Designing a nanobody against peptidyl-prolyl cis-trans isomerase

The target is a peptidyl-prolyl cis-trans isomerase from Enterobacteriaceae.

Target sequence: MSNSPPSDGKRYQEEFAKQKGVILSQGAYSRIDSLGEGKINDDDIVTVTIKEMLTDGTVINDMAAEDKVLAQKLKTYPPIFLAAIRRLENHGTVTIVIPAERAYGAEGRPPKIPPGATMVYSVSIIDAVAATPSA

Starting nanobody, numbered sequentially rather than by an antibody scheme: QVQLQESGGGLVQPGGSLRLSCAASGRISSNSQDSWFRQAPGKEREFVAVAIVILGLRFYADSVQGRFTVSRDDAKNTVYLQMNSLKPEDTAVYYCAIPESSLSGKGYEYWGQGTQVTVSS

Computed backbone of the complex, before any changes:
Amino acid sequence: MSNSPPSDGKRYQEEFAKQKGVILSQGAYSRIDSLGEGKINDDDIVTVTIKEMLTDGTVINDMAAEDKVLAQKLKTYPPIFLAAIRRLENHGTVTIVIPAERAYGAEGRPPKIPPGATMVYSVSIIDAVAATPSA
Amino acid sequence: QVQLQESGGGLVQPGGSLRLSCAASGRISSNSQDSWFRQAPGKEREFVAVAIVILGLRFYADSVQGRFTVSRDDAKNTVYLQMNSLKPEDTAVYYCAIPESSLSGKGYEYWGQGTQVTVSS
């Protein structure tokens, strides 16, 4: 009998934190799923796709499924994502688990995000290229 | 090249509210993120809030979580920062920054000139 439905985000978070290679940074946990190959730098244009899920696997947003990307200087990504993306090399993939208090909080974002939801993100680097220097 | 102009700053008592506006001179890409930073005298510029527009995600610095809200009005080409329950430590020059995503792999950063917020007892 499972007493730990996906809505128990704290338990999900605790189990995720126990996995090998998971670190806590910027108030979120991250696990490298695939390191990638090729160093990336803060001034590189890093193109990513992001998949946003609830702990039960419910997909909230899936950029890859919509043929969408974000492409901007690495250092300009939000700090909570940046801390995880910096762990990767080019073409890498990282899972980020964000506690409710750093995400949508006790109120959530009805109807899609329930109150107190722990959020799960999968971020993949599609490519990283050196930026053209600023004038 | 897009120019950003912040407004809505001023002097407010602790516990008060202000809404900052960031008006853009041109249309901002729907793939942009709307970021706010602040810098107090003698301190490094620090992150305040961000919305990743395409995903509808919003993140806040721990010090402002629950008190500040970022939003956008596409019809007015304007980004907002609603600041509630203001504290003296929120005193700073506030900047908006909108990195523009590009399919060519070239990203651009757009920064405003800043607006002063002073929270004084």
């Amino acid at each position: 009998m499972s007493n730990s439905p996906p809505s128990d985000g704290k338990r999900y978070q605790e189990e995720f934190a126990k996995q090998k290679g998971v670190i806590l940074s910027q108030g979120a946990y991250s696990r490298i799923d695939s390191l990638g190959e090729g160093k990336i730098n803060d001034d590189d244009i890093v193109t990513v796709t992001i998949k946003e899920m609830l702990t039960d696997g419910t997909v909230i947003n899936d950029m890859a499924a919509e043929d969408k990307v974000l492409a901007q200087k690495l250092k300009t990504y939000p700090p909570i994502f940046l801390a995880a993306i910096r762990r990767l090399e080019n073409h890498g993939t990282v899972t980020i688990v964000i506690p409710a208090e750093r995400a949508y909080g006790a109120e959530g974002r009805p109807p899609k995000i329930p109150p107190g939801a722990t959020m799960v993100y999968s971020v993949s680097i599609i490519d990283a290229v050196a930026a053209t220097p600023s004038a | 090249q897009v120019q950003l102009q912040e407004s809505g700053g001023g002097l407010v008592q602790p516990g008060g509210s202000l809404r900052l506006s960031c008006a853009a001179s041109g249309r901002i890409s729907s793939n942009s993120q709307d970021s706010w930073f602040r810098q107090a005298p003698g301190k490094e510029r620090e992150f305040v809030a961000v919305a990743i527009v395409i995903l509808g995600l919003r993140f806040y610095a721990d010090s402002v979580q629950g008190r500040f809200t970022v939003s956008r009005d596409d019809a007015k080409n304007t980004v907002y920062l609603q600041m509630n329950s203001l504290k003296p430590e929120d005193t700073a020059v506030y900047y908006c920054a909108i990195p523009e995503s590009s399919l060519s792999g070239k990203g651009y950063e757009y920064w405003g000139q800043g607006t002063q917020v002073t929270v004084s007892s």

Every structure and outcome here is a computed prediction, untested by experiment.

1. Problem: Explain briefly how N to L at position 31 affects binding. Solution: Predicted binding stays about the same. In CDR1, N31 only grazes the target's V69 and L70, and leucine finds no lasting contact. The binder's S101 also loses its hydrogen bond to the backbone of target A71, apparently at little cost. The starting design remains the reference, the best design so far, on which each round builds.

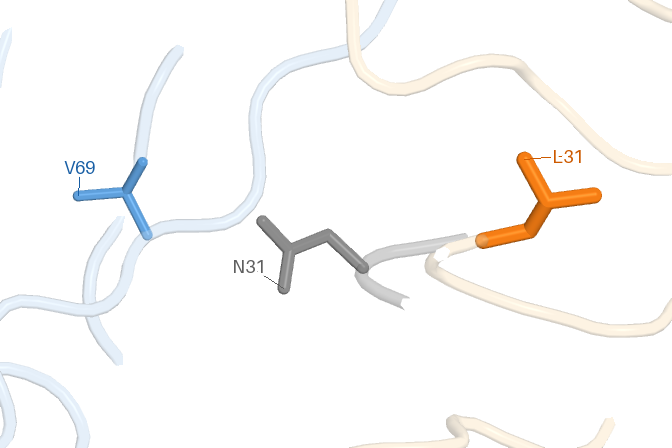
N to L at position 31 near target V69, with the old side chain gray, the new one orange and target residues blue. The close-ups each come from a single predicted structure, whose polar contacts are dashed; a bond that most other predictions lack is treated as absent in the text.

2. Problem: Should E to S at position 109 be avoided? Solution: Yes, predicted binding drops sharply. E109 in CDR3 rests against target T76, which the shorter serine hardly reaches. The binder's P99 also leaves T76, and its S102 loses a backbone hydrogen bond with target A71, so glutamate may help position the loop. The reference keeps E109.

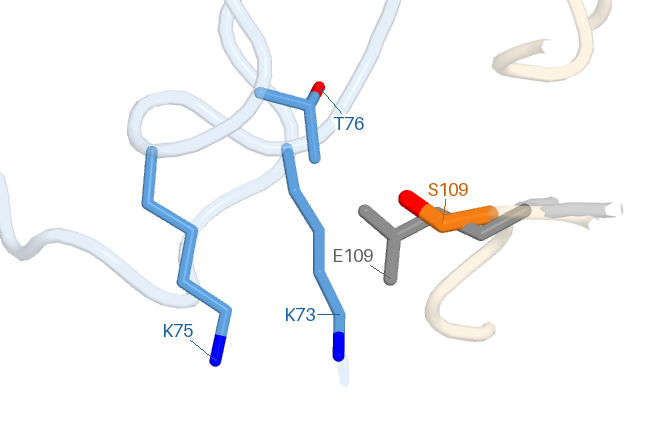
E to S at position 109, with target K73, K75 and T76.

3. Problem: I only have budget for variants that improve binding. Does G to D at position 56 qualify? Solution: It qualifies; modelled binding goes up. G56 in CDR2 offers target R109 only a backbone hydrogen bond. Aspartate keeps that bond, lies against the arginine and forms a salt bridge with it. These gains seem to outweigh the loss of hydrogen bonds from binder S101 and S102 to target A71. D56 enters the reference.

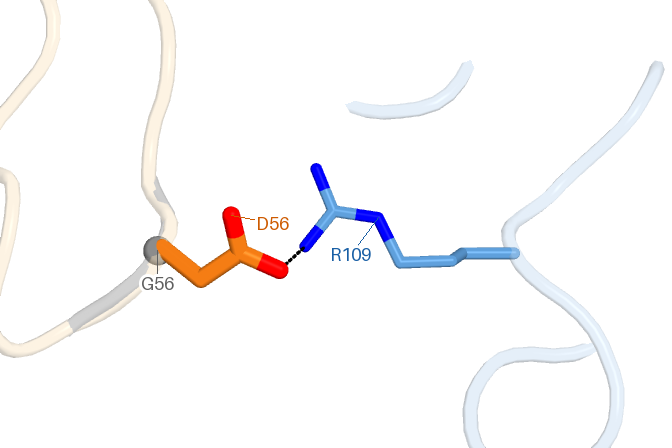
G to D at position 56, with target R109.

4. Problem: Tell me if F to V at position 59 compromises binding. Solution: Yes, predicted binding is badly compromised. F59 in CDR2 sits against the target's hydrophobic I80, F81 and I98, whereas valine just brushes I80. Binder Q33 and I52 also lose contacts with target T76 and L70, respectively. Uncovering this patch with nothing in return is the likely cost, and F59 stays.

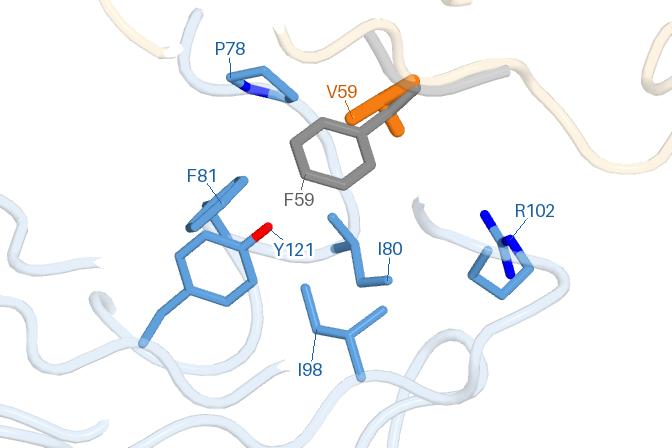
F to V at position 59, with target residues including I80, F81 and I98.

5. Problem: If we swap Q to R at position 33, does the binder hold the target any differently? Solution: Yes, its predicted hold is far weaker. Q33 in CDR1 hydrogen bonds to the target's Q72 and T76 backbone and leans on its P78. The arginine variant cannot be placed reliably, so a poor fit for the long, charged side chain is only an inference. The change is dropped.

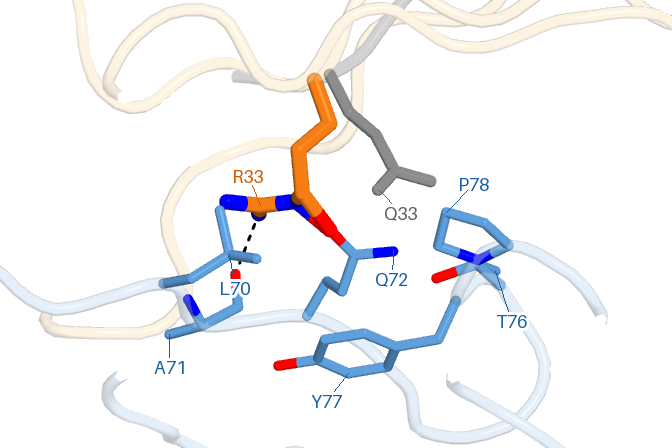
Q to R at position 33, with target residues including Q72, T76 and P78.

6. Problem: What does F to Y at position 59 do to binding? Solution: It greatly erodes computed binding. Tyrosine keeps target I80 but trades F81 and I98 for P79 and R102, hydrogen bonding to the arginine. Binder I52 also loses target L70. The hydroxyl may draw the ring off the hydrophobic patch for too little return. The reference is unchanged.

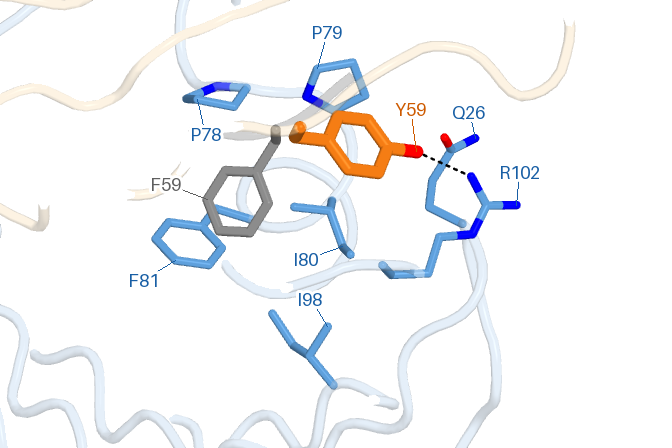
F to Y at position 59, with target P79, I80, F81, I98 and R102.

7. Problem: Is G to I at position 105 a change to avoid? Solution: Yes, expected binding falls steeply. G105 in CDR3 lightly touches target I45, and isoleucine gains no stable contact. Meanwhile, binder I52 and L57 come away from target L70 and F81, respectively. The loop may need glycine's flexibility, though the local contacts do not establish this. G105 is retained.

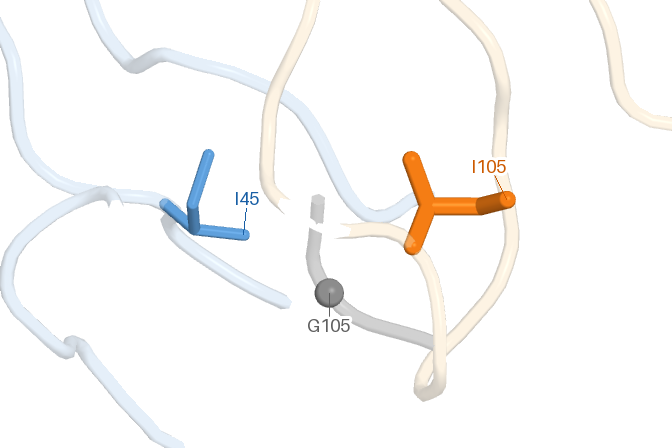
G to I at position 105, with target I45.

8. Problem: If only improvements are affordable, does E to S at position 109 qualify now that D56 is present? Solution: It does not; predicted binding again goes far down. Serine makes no lasting contact where glutamate meets target T76. A new backbone hydrogen bond between binder D56 and target Y104 does not appear to compensate, and the reference stands.

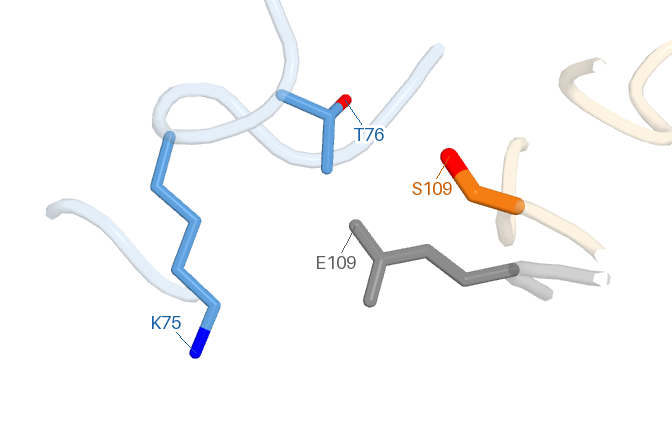
E to S at position 109, with target K75 and T76.

9. Problem: Tell me whether combining Q to L at position 33, R to K at position 58 and S to T at position 101 compromises binding. Solution: Yes, modelled binding weakens. L33 exchanges glutamine's hydrogen bonds for packing against target L70, Q72, Y77 and P78. In CDR2, R58 sits near the like charge of target R109, while K58 has no steady partner. In CDR3, T101 turns a faint touch on target A71 into packing and a hydrogen bond to its backbone. Elsewhere, binder I52 loses target L70, and binder Y60 loses its backbone hydrogen bond to target R102. No single change can be blamed, and none is carried forward from this round.

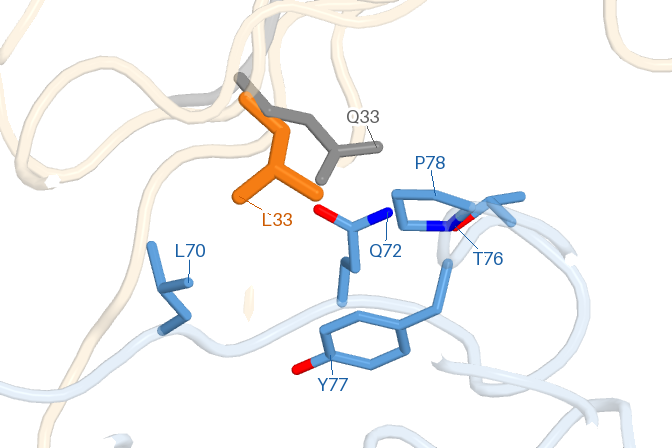
Q to L at position 33, with target L70, Q72, T76, Y77 and P78.

10. Problem: With I to G at position 54, L to D at position 55 and E to Y at position 100, does the binder hold on differently? Solution: Yes, it is predicted to lose much of its hold. In the reference, CDR2's I54 and L55 together cover target I50, N61, M63 and L70, while CDR3's E100 only skims target A71 and Q72. The variant has no dependable placement. Stripping two hydrophobic side chains from a largely nonpolar surface is a plausible cause, but the three effects cannot be separated. The reference stays.

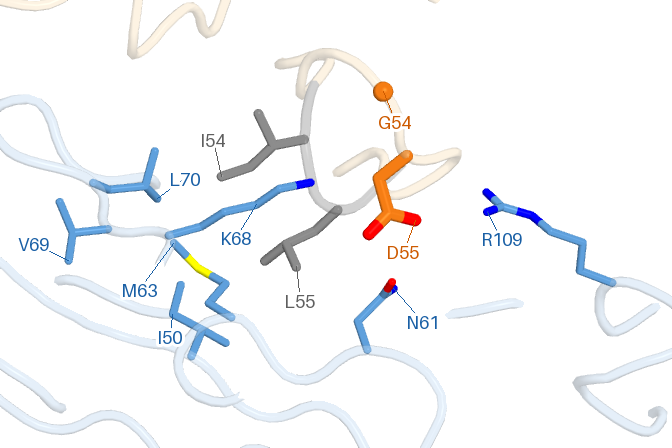
I to G at position 54 and L to D at position 55, laid onto the reference pose near target I50, N61, M63 and L70.

11. Problem: Explain how P to F at position 99 alters binding. Solution: It boosts predicted binding. Both side chains at this CDR3 position meet target Q72 and T76, but the binder shifts. Its N31 gains a hydrogen bond to the backbone of target V69, its L55 a backbone hydrogen bond to target Y104, and its L57 contact with target A103. In exchange, binder Q33, I52 and L55 lose contacts with target T76, L70 and M63, respectively. The benefit may come from this overall reseating. F99 joins the reference.

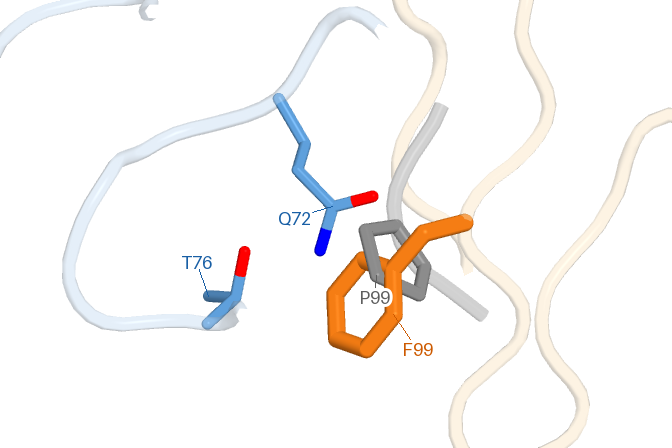
P to F at position 99, with target Q72 and T76.

12. Problem: Should we avoid combining L to Y at position 57, R to D at position 58 and F to G at position 59? Solution: Not necessarily; the prediction is roughly neutral. In CDR2, Y57 keeps target Y121 and exchanges A103 and Y104 for F81. Where R58 has only glancing contacts, D58 makes a salt bridge with target R109 and a backbone hydrogen bond to target Y104. G59 gives up all the phenylalanine's packing. The neighbours may offset that loss, with tyrosine partly covering the vacated patch. The reference is kept.

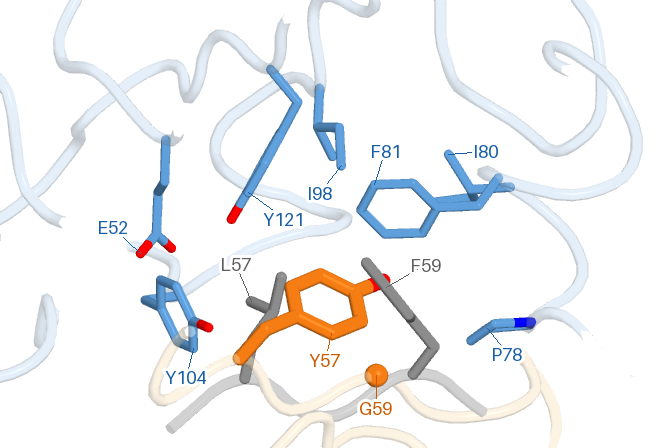
L to Y at position 57 and F to G at position 59, with target I80, F81, I98, Y104 and Y121.

13. Problem: My budget covers only stronger binders. Does L to P at position 55 qualify? Solution: No; computed binding goes down heavily. L55 lies against target I50 and N61 and makes a backbone hydrogen bond to target Y104, whereas proline meets only target Y121. Its ring restricts the backbone and removes the amide hydrogen, which may distort CDR2. A new salt bridge between binder E109 and target K73 brings no rescue, and L55 stays.

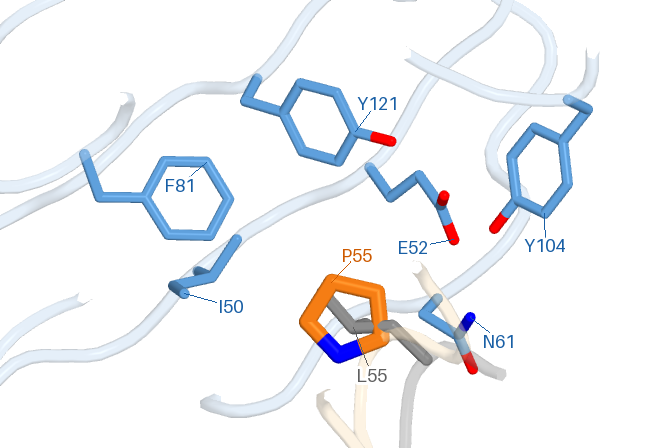
L to P at position 55, with target I50, N61, Y104 and Y121.

14. Problem: Tell me if Q to L at position 33, L to I at position 57 and S to T at position 101 together compromise binding. Solution: They do not; they are predicted to strengthen it. L33 replaces a hydrogen bond to target Q72 with hydrophobic contact on target L70 and P78. I57 keeps target A103 and Y104 but releases Y121. T101 preserves serine's contacts with target L70 and A71 and adds V69, perhaps through its extra methyl group. Binder F59 loses target P78. Round 9 shares two of these changes, so their value may depend on F99 or on the accompanying change. All three enter the reference, with no individual credit.

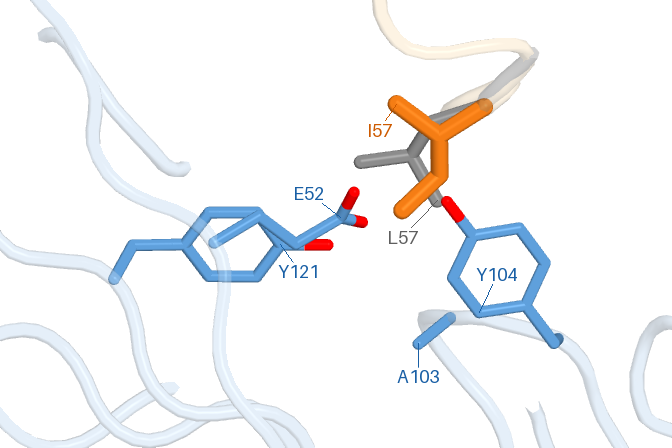
L to I at position 57, with target E52, A103, Y104 and Y121.

15. Problem: If we swap D to W at position 56, does the grip on the target differ? Solution: Not really; the predicted grip is much as before. Tryptophan loses the salt bridge but still lies against target R109. Aromatic rings often pair well with arginine, so contact with it may matter more than negative charge itself. The reference retains D56.

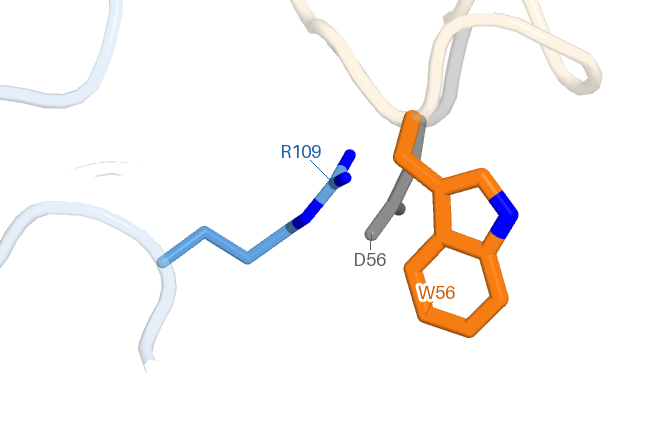
D to W at position 56, with target R109.

16. Problem: Say briefly how E to W at position 109 affects binding. Solution: It severely erodes predicted binding. E109 now only brushes target K73 and T76, yet the tryptophan variant yields no trustworthy pose. Such light contacts do not explain the loss, although an acidic residue may suit the nearby lysine. The change is discarded.

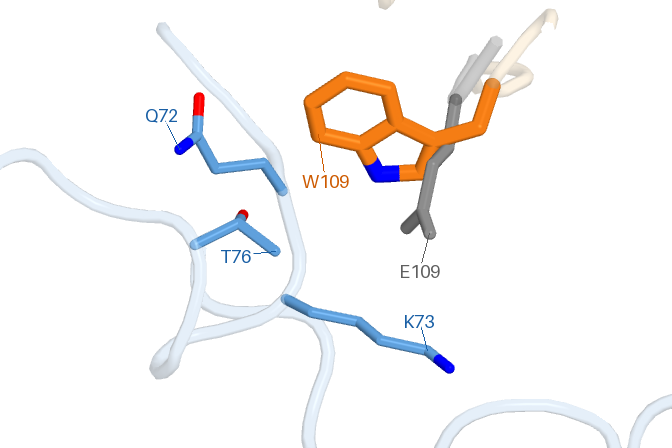
E to W at position 109, with target Q72, K73 and T76.

The best design is the reference from round 14, carrying L33, D56, I57, F99 and T101. It is predicted to bind far better than the start, with a confidently modelled interface.

Final sequence: QVQLQESGGGLVQPGGSLRLSCAASGRISSNSLDSWFRQAPGKEREFVAVAIVILDIRFYADSVQGRFTVSRDDAKNTVYLQMNSLKPEDTAVYYCAIFETSLSGKGYEYWGQGTQVTVSS

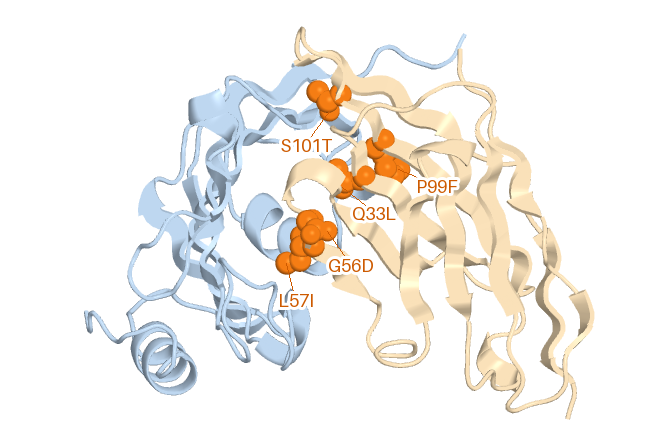
The final complex, with the target pale blue, the binder pale orange and side chains that differ from the start as orange spheres.

The predictions favor a largely hydrophobic CDR2: I54 on target M63 and K68, L55 on target I50 and N61, I57 on target A103 and Y104, and F59 on target I80, F81 and I98. Binder F47, V50 and I52 cover the target's P78 and P79. Position 56 benefits from a side chain that engages target R109, whether aspartate or tryptophan, and binder D62 pairs with target R102. Along the target's V69 to P78 stretch, the predictions favor binder F99, then L33 and T101 when introduced together with I57.

They disfavor arginine at binder position 33, proline at 55, valine or tyrosine at 59, and the combination of G54, D55 and Y100. Losing F59 is tolerated only alongside changes at 57 and 58. The binder's G105 and E109 are best kept: despite their sparse contacts, every replacement tried sharply lowers predicted binding.